# Interface changes in a minibinder against a DUF4431 domain-containing protein

The binder covered a surface made mostly of loops, with a few strand residues, on a DUF4431 domain-containing protein from Alphaproteobacteria. This surface mixed aromatic and methionine side chains with polar and acidic groups. All structures and binding effects described here were predicted by computation, not measured.

Target sequence: MKTYALLCMAAAALTCAQSAQAVCYDVSKQEPSQLSGHLSHHIFAGPPNFEDVQKGDTPEPGYILKLDQPICITGDDFADPQHMFDEVQLVPNETTGKEMSRLRDTDVFVEVVNPMAAMTGHHHRPLLAWVKAISSGRDITESYGTAATTIEAFYTALHSGDGRLASTFVVPEKTRKGPFSPQALTGFYGSLSEPITLVDVHRTGDSRFAVRYRFRNGKQACDGSATITTVKRDGRDFMQAIRAQNGC

Starting 90-residue binder: MSEEDKKELKRLVKQVMQFYEDLGLGKKGWKEAAKDIFAIIKEFAKTKSKEEMDELIEEVYKELEKEDPLTAFVYDRAVYEYKLERRANK

Here is the predicted structure of the unmutated complex.
């Protein structure tokens, strides 16, 4: 009993330390759609040679996002899933260029499309994405609030197989029995051959979010998506409902 | 740089992209598409000065970027490899 309990606590501590692992995204599924980090502006050497502005190449401005966490990319032929990216070149469009210029040298939250993992002539980092929207990091904290944080914490607890912790983020009336009980969550998510990993979360309505996640149960791989409804009670956000969009 | 060359290079790039789309490979075929486009760029370069080819390359990129940024990406990868080879042959 005592020796087994000490081994379990040691294993749990190591598992908790590993929770800071990088997230790997699949670009064939339009991932990632959101990134955060520090925005900077650089002048690169552009056409015709892409070598040296002092030798007559056109100066080519570019925006670089230093990521808060390094990421890996899968899902196309250019990506090496073992390569970790800590920077992304961001390509503005007609409507985002002014805001990106205003926000340079600050921490930002970015909605992106079409991430790609290769060097090209006009792109000066091996990972790039086109900008759909950009916001100050301070504005995002105010806008997303604790509802998104609650969803992330729920999936982080499930990743660790801790159904008791996960259930604390769900409305109490759903946690006594059924699929959101501590026992049910621990039993299913704690026994996965690859733990559930939250891949994407974004707001779709006032108290509604869309999530994507991945796990493996034996030989069965699941790429799941769900709609989540939140409710605020006594200043705290709770998950009120989860509706899976597929059989995961 | 001739208007005819610009139209023909752009047409061939789109044809290569369509070929791999027709095979059902999607993005999994884009590395090979870039290799095919690289070969096409080298053929155009045989009859052009460095300055003529550089102008042609950039004008086609600008048009593709407006029309289809993903095709422009694959094309620009081929341009990157072409410039590396040209630089290595100095």

Binder helix 4 lay along target Asn114 to His122 and reached the loop at Pro48 to Glu51, while helices 2 and 3 added further contacts. Each step altered the parent sequence, meaning the best design up to that point.

## 1. E58W and D76E

The predicted effect of E58W with D76E was a large decrease in binding. In the parent sequence, Glu58 on helix 3 rested against target Pro47 and hydrogen-bonded to His122. Binder Asp76, on helix 4, hydrogen-bonded to target Thr120 and the backbone of Gly121 and His122.

The variant could not be placed reliably on the target. A longer glutamate may have overshot this loop, or tryptophan may have been too bulky, but the effects were not separated.

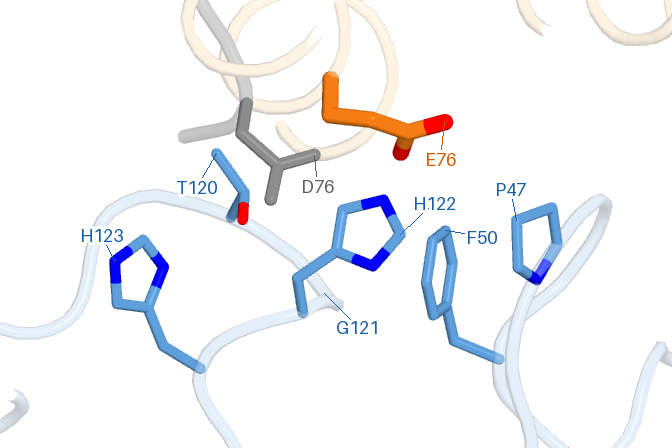
D76E near target Thr120, Gly121 and His122, with the old side chain in gray, the new one in orange and target residues in blue. Here and below, any dashes link polar atoms that lie close in one sampled model; only those that persist from model to model count as bonds in the text.

## 2. K83I

With K83I, the modelled grip on the target tightened greatly. Lys83, on binder helix 4, had hydrogen-bonded to the backbone of target Pro48 and leaned on Phe50, whereas isoleucine sat against Asn49 and Phe50. A compact nonpolar side chain probably suited this spot better than a flexible, charged one.

Binder Tyr80 also gained contact with target Gly121. The improvement came although binder Lys50, Leu70 and Arg87 lost, respectively, a hydrogen bond to target Asn49, contact with Met116 and a salt bridge to Glu51. K83I was carried forward.

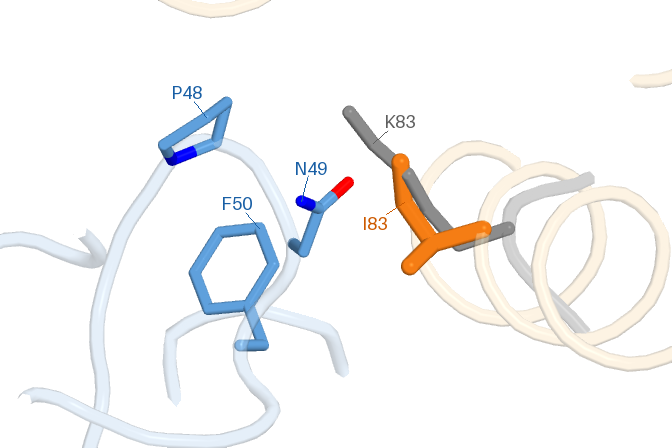
K83I beside target Pro48, Asn49 and Phe50.

## 3. E58D and R86N

The pairing of E58D and R86N lost heavily in predicted binding. Binder Glu58 had hydrogen-bonded to target His122, and Arg86 on helix 4 to target Asn49. The variant gave no dependable binding arrangement. Both replacements were polar but shorter, so either may have fallen short of its partner.

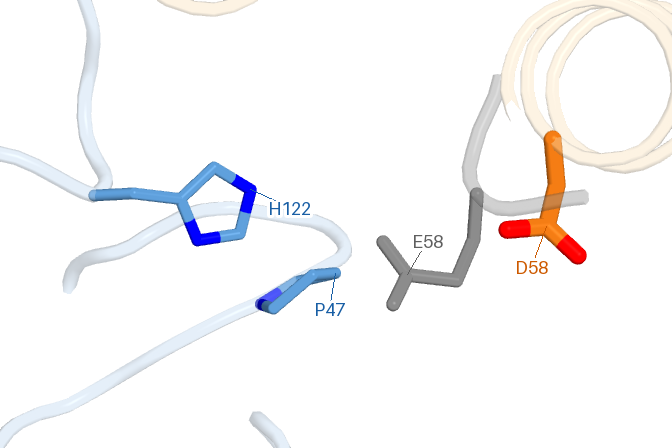
E58D with target Pro47 and His122.

## 4. K27R and K90R

Against the parent sequence, K27R with K90R was computed to bind better. Lys27, on binder helix 2, had only grazed target Val27, Asp76 and Met116. Arginine there settled against target Val27 and formed a salt bridge with target Asp76. At the binder's C-terminus, Lys90 had no lasting contact, while Arg90 formed a salt bridge with target Glu51.

Arginine's longer reach and broad charged group plausibly suited these carboxylates, though neither change was tested alone. Both were kept.

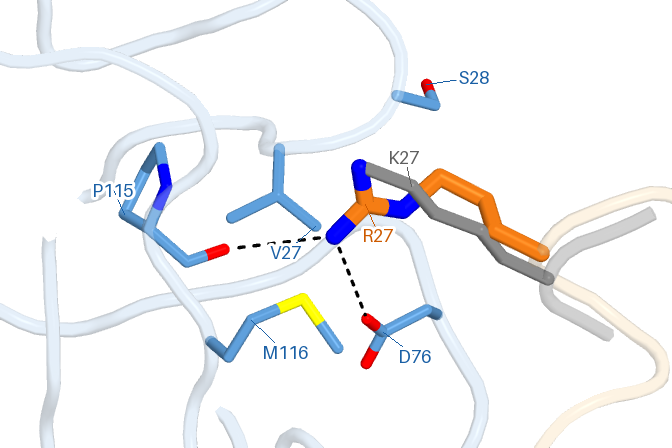
K27R near target Val27, Ser28 and Asp76.

## 5. E58I and R77V

Two changes, E58I and R77V, were made, and expected binding declined steeply. Arg77, on binder helix 4, had lain against target Phe78 and hydrogen-bonded to the Met119 backbone. Valine's side chain could not make that bond, nor could isoleucine replace the one from binder Glu58 to target His122. Either loss might explain why no credible complex emerged.

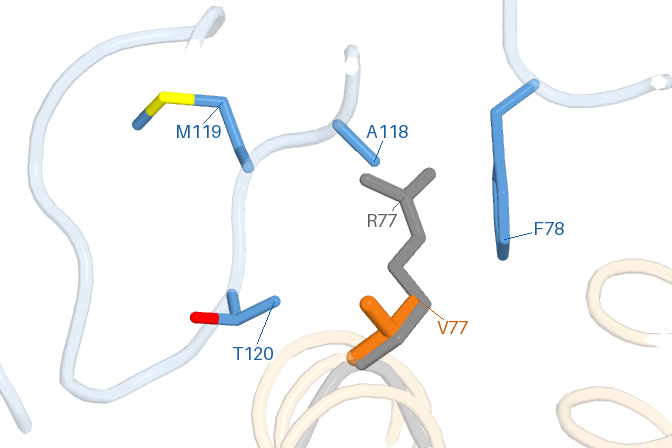
R77V laid onto the parent's pose, with target Phe78, Met119 and Thr120.

## 6. E32K and V79A

For E32K with V79A, the computed effect was an increase in binding. Position 32, on binder helix 2, had no persistent target contact before or after. Val79, on helix 4, had brushed target Phe50, and alanine gave up that contact.

Binder Tyr80 gained target Phe50 and lost Met119, while binder Asp76 lost its packing and backbone-to-backbone bond with target Gly121. Alanine may have made room for Tyr80, but the contacts did not clearly explain the gain. Both changes entered the parent sequence.

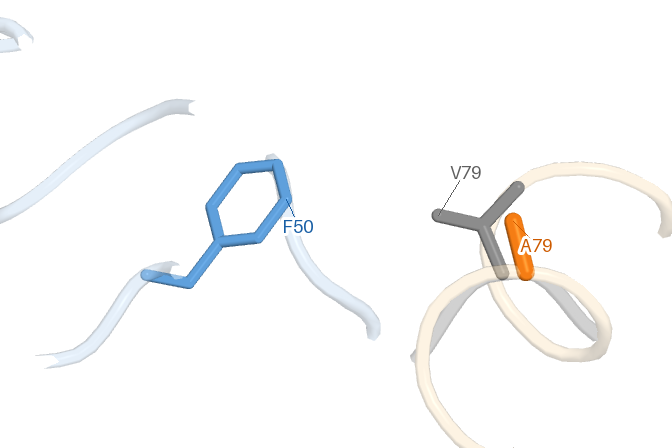
V79A beside target Phe50.

## 7. W30L and P69I

The modelled grip of the W30L and P69I variant neither tightened nor loosened appreciably. On binder helix 2, Trp30 had touched target Phe78 and Met116. Leucine kept Phe78, met target Asp76 and hydrogen-bonded through its backbone to Asp77, as did binder Arg27 and Lys31.

On helix 4, Ile69 retained proline's contact with target Trp130 and added Asn114, which binder Leu70 lost. These exchanges may have balanced out, and neither change was kept.

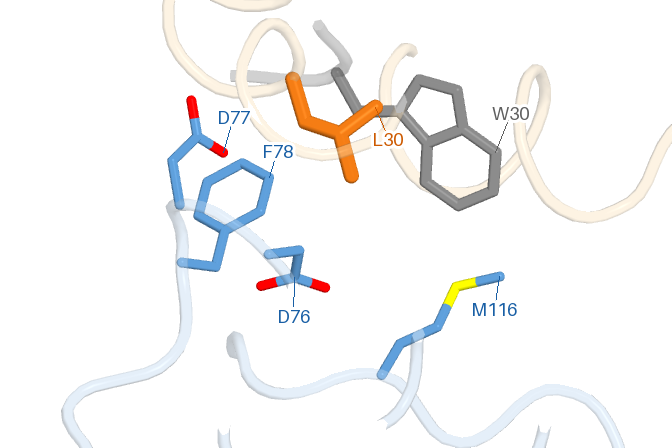
W30L among target Asp76, Asp77, Phe78 and Met116.

## 8. T71I

T71I was essentially neutral for predicted binding. Neither threonine nor isoleucine at this helix 4 position engaged the target steadily, which probably explains why polarity mattered little. Thr71 remained.

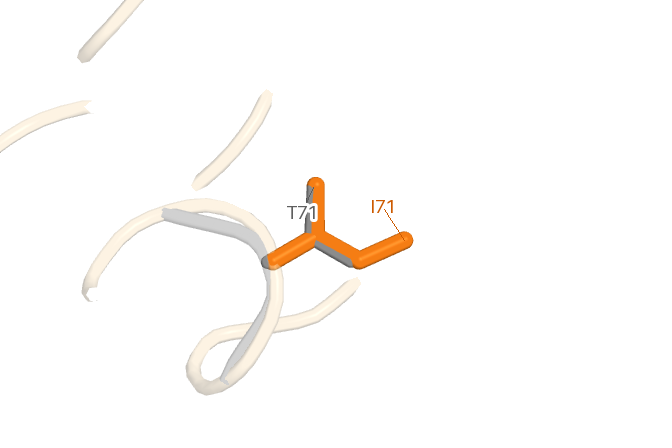
T71I, with no target residue close enough to be drawn.

## 9. R27Y and D76S

Relative to the parent sequence, R27Y with D76S was predicted to bind far worse. Binder Arg27 had contacted target Val27 and Ser28 and formed a salt bridge with target Asp76. The binder's own Asp76 had hydrogen-bonded to the target loop from Thr120 to His122.

No trustworthy placement was found for the variant. Each change removed a charge suited to its partners, so either could have been responsible.

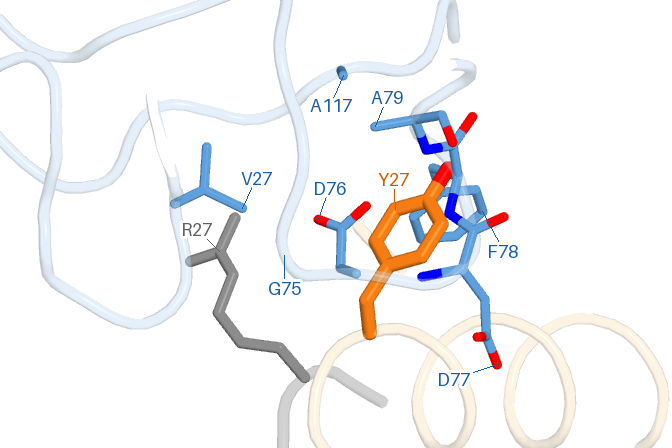
R27Y overlaid on the parent's pose, near target Val27, Asp76 and Asp77.

## 10. P69A

The change P69A left expected binding about the same. Like proline, alanine near the start of binder helix 4 rested on target Trp130, suggesting that a small nonpolar side chain sufficed. The parent sequence kept Pro69.

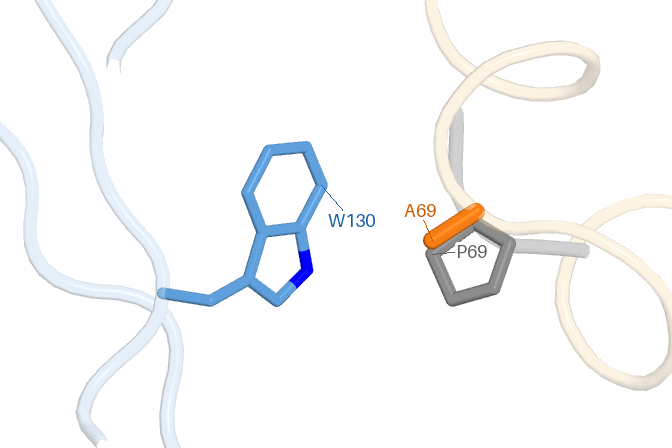
P69A next to target Trp130.

## 11. I83V

The computed effect of I83V on binding was negligible. On binder helix 4, valine preserved isoleucine's contact with target Asn49 but not with Phe50. The earlier benefit of replacing lysine therefore seemed to reflect compact, uncharged packing more than contact with that ring. Ile83 was retained.

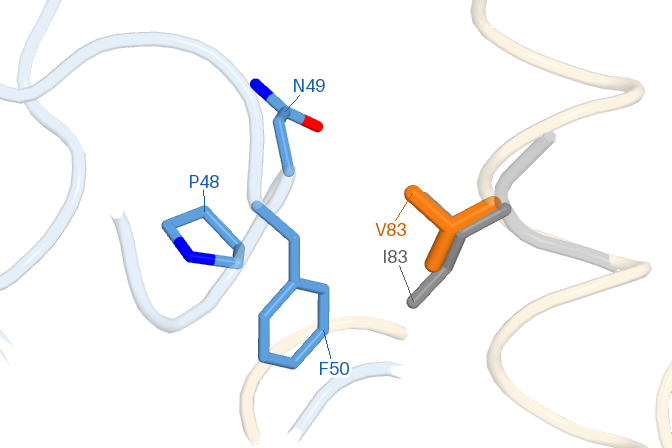
I83V with target Pro48, Asn49 and Phe50.

## 12. K31N

With K31N, the predicted grip held roughly steady. Asparagine on binder helix 2 lay against target Asp77 and Phe78 as lysine had, and binder Arg27 gained contact with target Met116. Lysine's charge apparently added little despite the nearby acid. The change was not adopted.

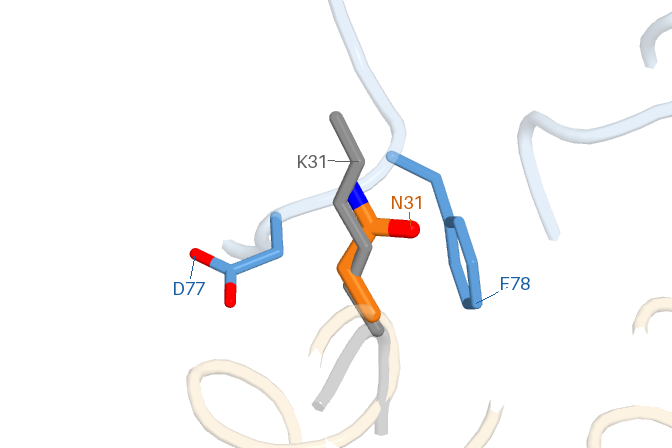
K31N beside target Asp77 and Phe78.

## 13. Y61E and R87P

Y61E with R87P lost by a wide margin in modelled binding. Tyr61, on binder helix 3, had pressed against target His122. Arg87, on helix 4, had hydrogen-bonded to the backbone of target Asn49 and touched Glu51.

The variant had no well-defined position on the target. Proline may have disrupted both that bond and the helix end, and losing the tyrosine ring may also have contributed.

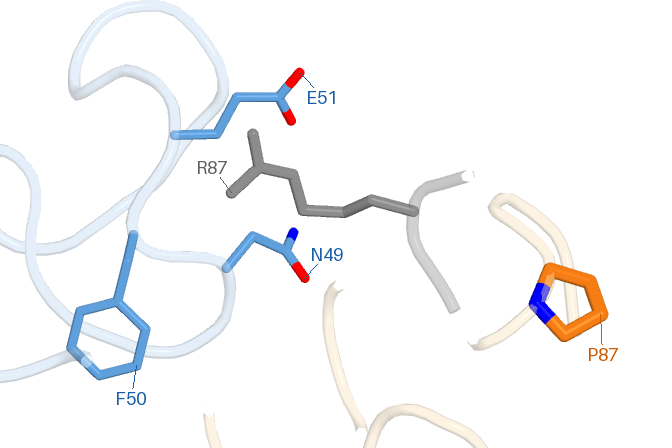
R87P superimposed on the parent's pose, with target Asn49, Phe50 and Glu51.

## 14. R87W

Compared with the parent sequence, R87W was far worse in predicted binding, and no reliable complex was obtained. This single change isolated the importance of binder Arg87. A rigid, neutral ring probably could not reproduce arginine's bond to the target Asn49 backbone or its positive charge near Glu51.

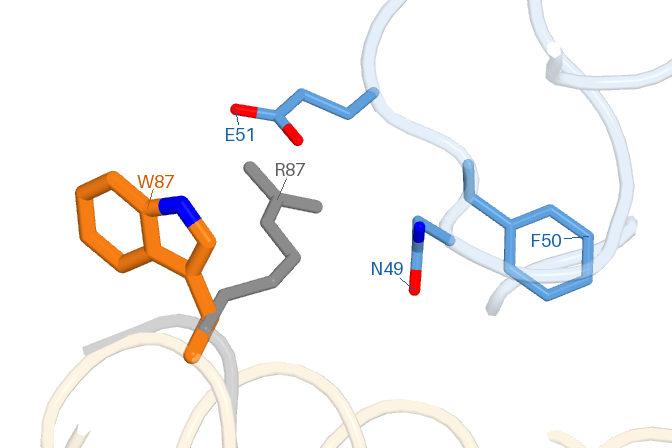
R87W laid onto the parent's pose, beside target Asn49, Phe50 and Glu51.

## 15. E58H and F73R

When E58H and F73R were introduced, computed binding declined. Binder His58 kept glutamate's contact with target Pro47 but lacked its bond to His122. On helix 4, Phe73 had nestled among target Phe78, Met116, Ala118, Thr120 and Leu128, whereas arginine reached only Met116 and Ala118.

Binder helix 2 also traded contacts with target Val27 and Met116 for others at Asp76 and Asp77, and binder Leu70 lost target Asn114. A charge probably suited the largely nonpolar patch poorly, although E58H may have shared the cost. Neither change was kept.

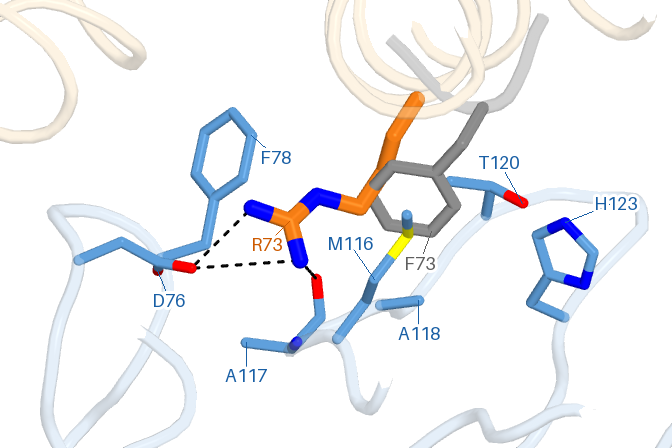
F73R among target Phe78, Met116, Ala118 and Thr120.

## The best design and what the predictions favor

The best design came from step 6 and carried K27R, E32K, V79A, K83I and K90R. It was predicted to bind far better than the start, with a confidently modelled interface.

Final sequence: MSEEDKKELKRLVKQVMQFYEDLGLGRKGWKKAAKDIFAIIKEFAKTKSKEEMDELIEEVYKELEKEDPLTAFVYDRAAYEYILERRANR

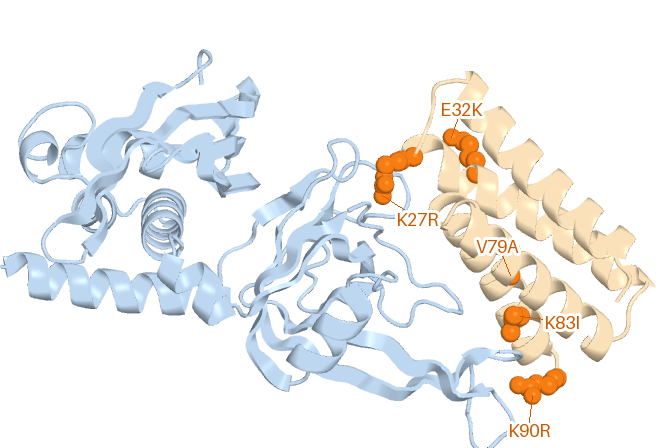
The final complex, with the target in pale blue, the binder in pale orange and side chains that differ from the start as orange spheres.

The predictions favor an interface carried by binder helix 4. The clearest preferences are a compact nonpolar residue at 83, either isoleucine or valine, and arginine at 87 to bond with the target Asn49 backbone.

Paired changes give weaker support for binder Phe73 on the nonpolar patch, binder Asp76 at the target's Thr120 to His122 loop, and Glu58 and Tyr61 against target His122. They likewise favor long hydrogen-bond donors at binder positions 77 and 86, arginines at 27 and 90 facing target acids, and Ala79 together with Lys32. Binder positions 30, 31, 69 and 71 appear tolerant of the replacements tried.

The predictions argue against lysine at 83 and tryptophan at 87 and, more tentatively, against proline at 87, a charge at 73, or altering the length or chemistry of the side chains that hydrogen-bond to the target's loops in the final design.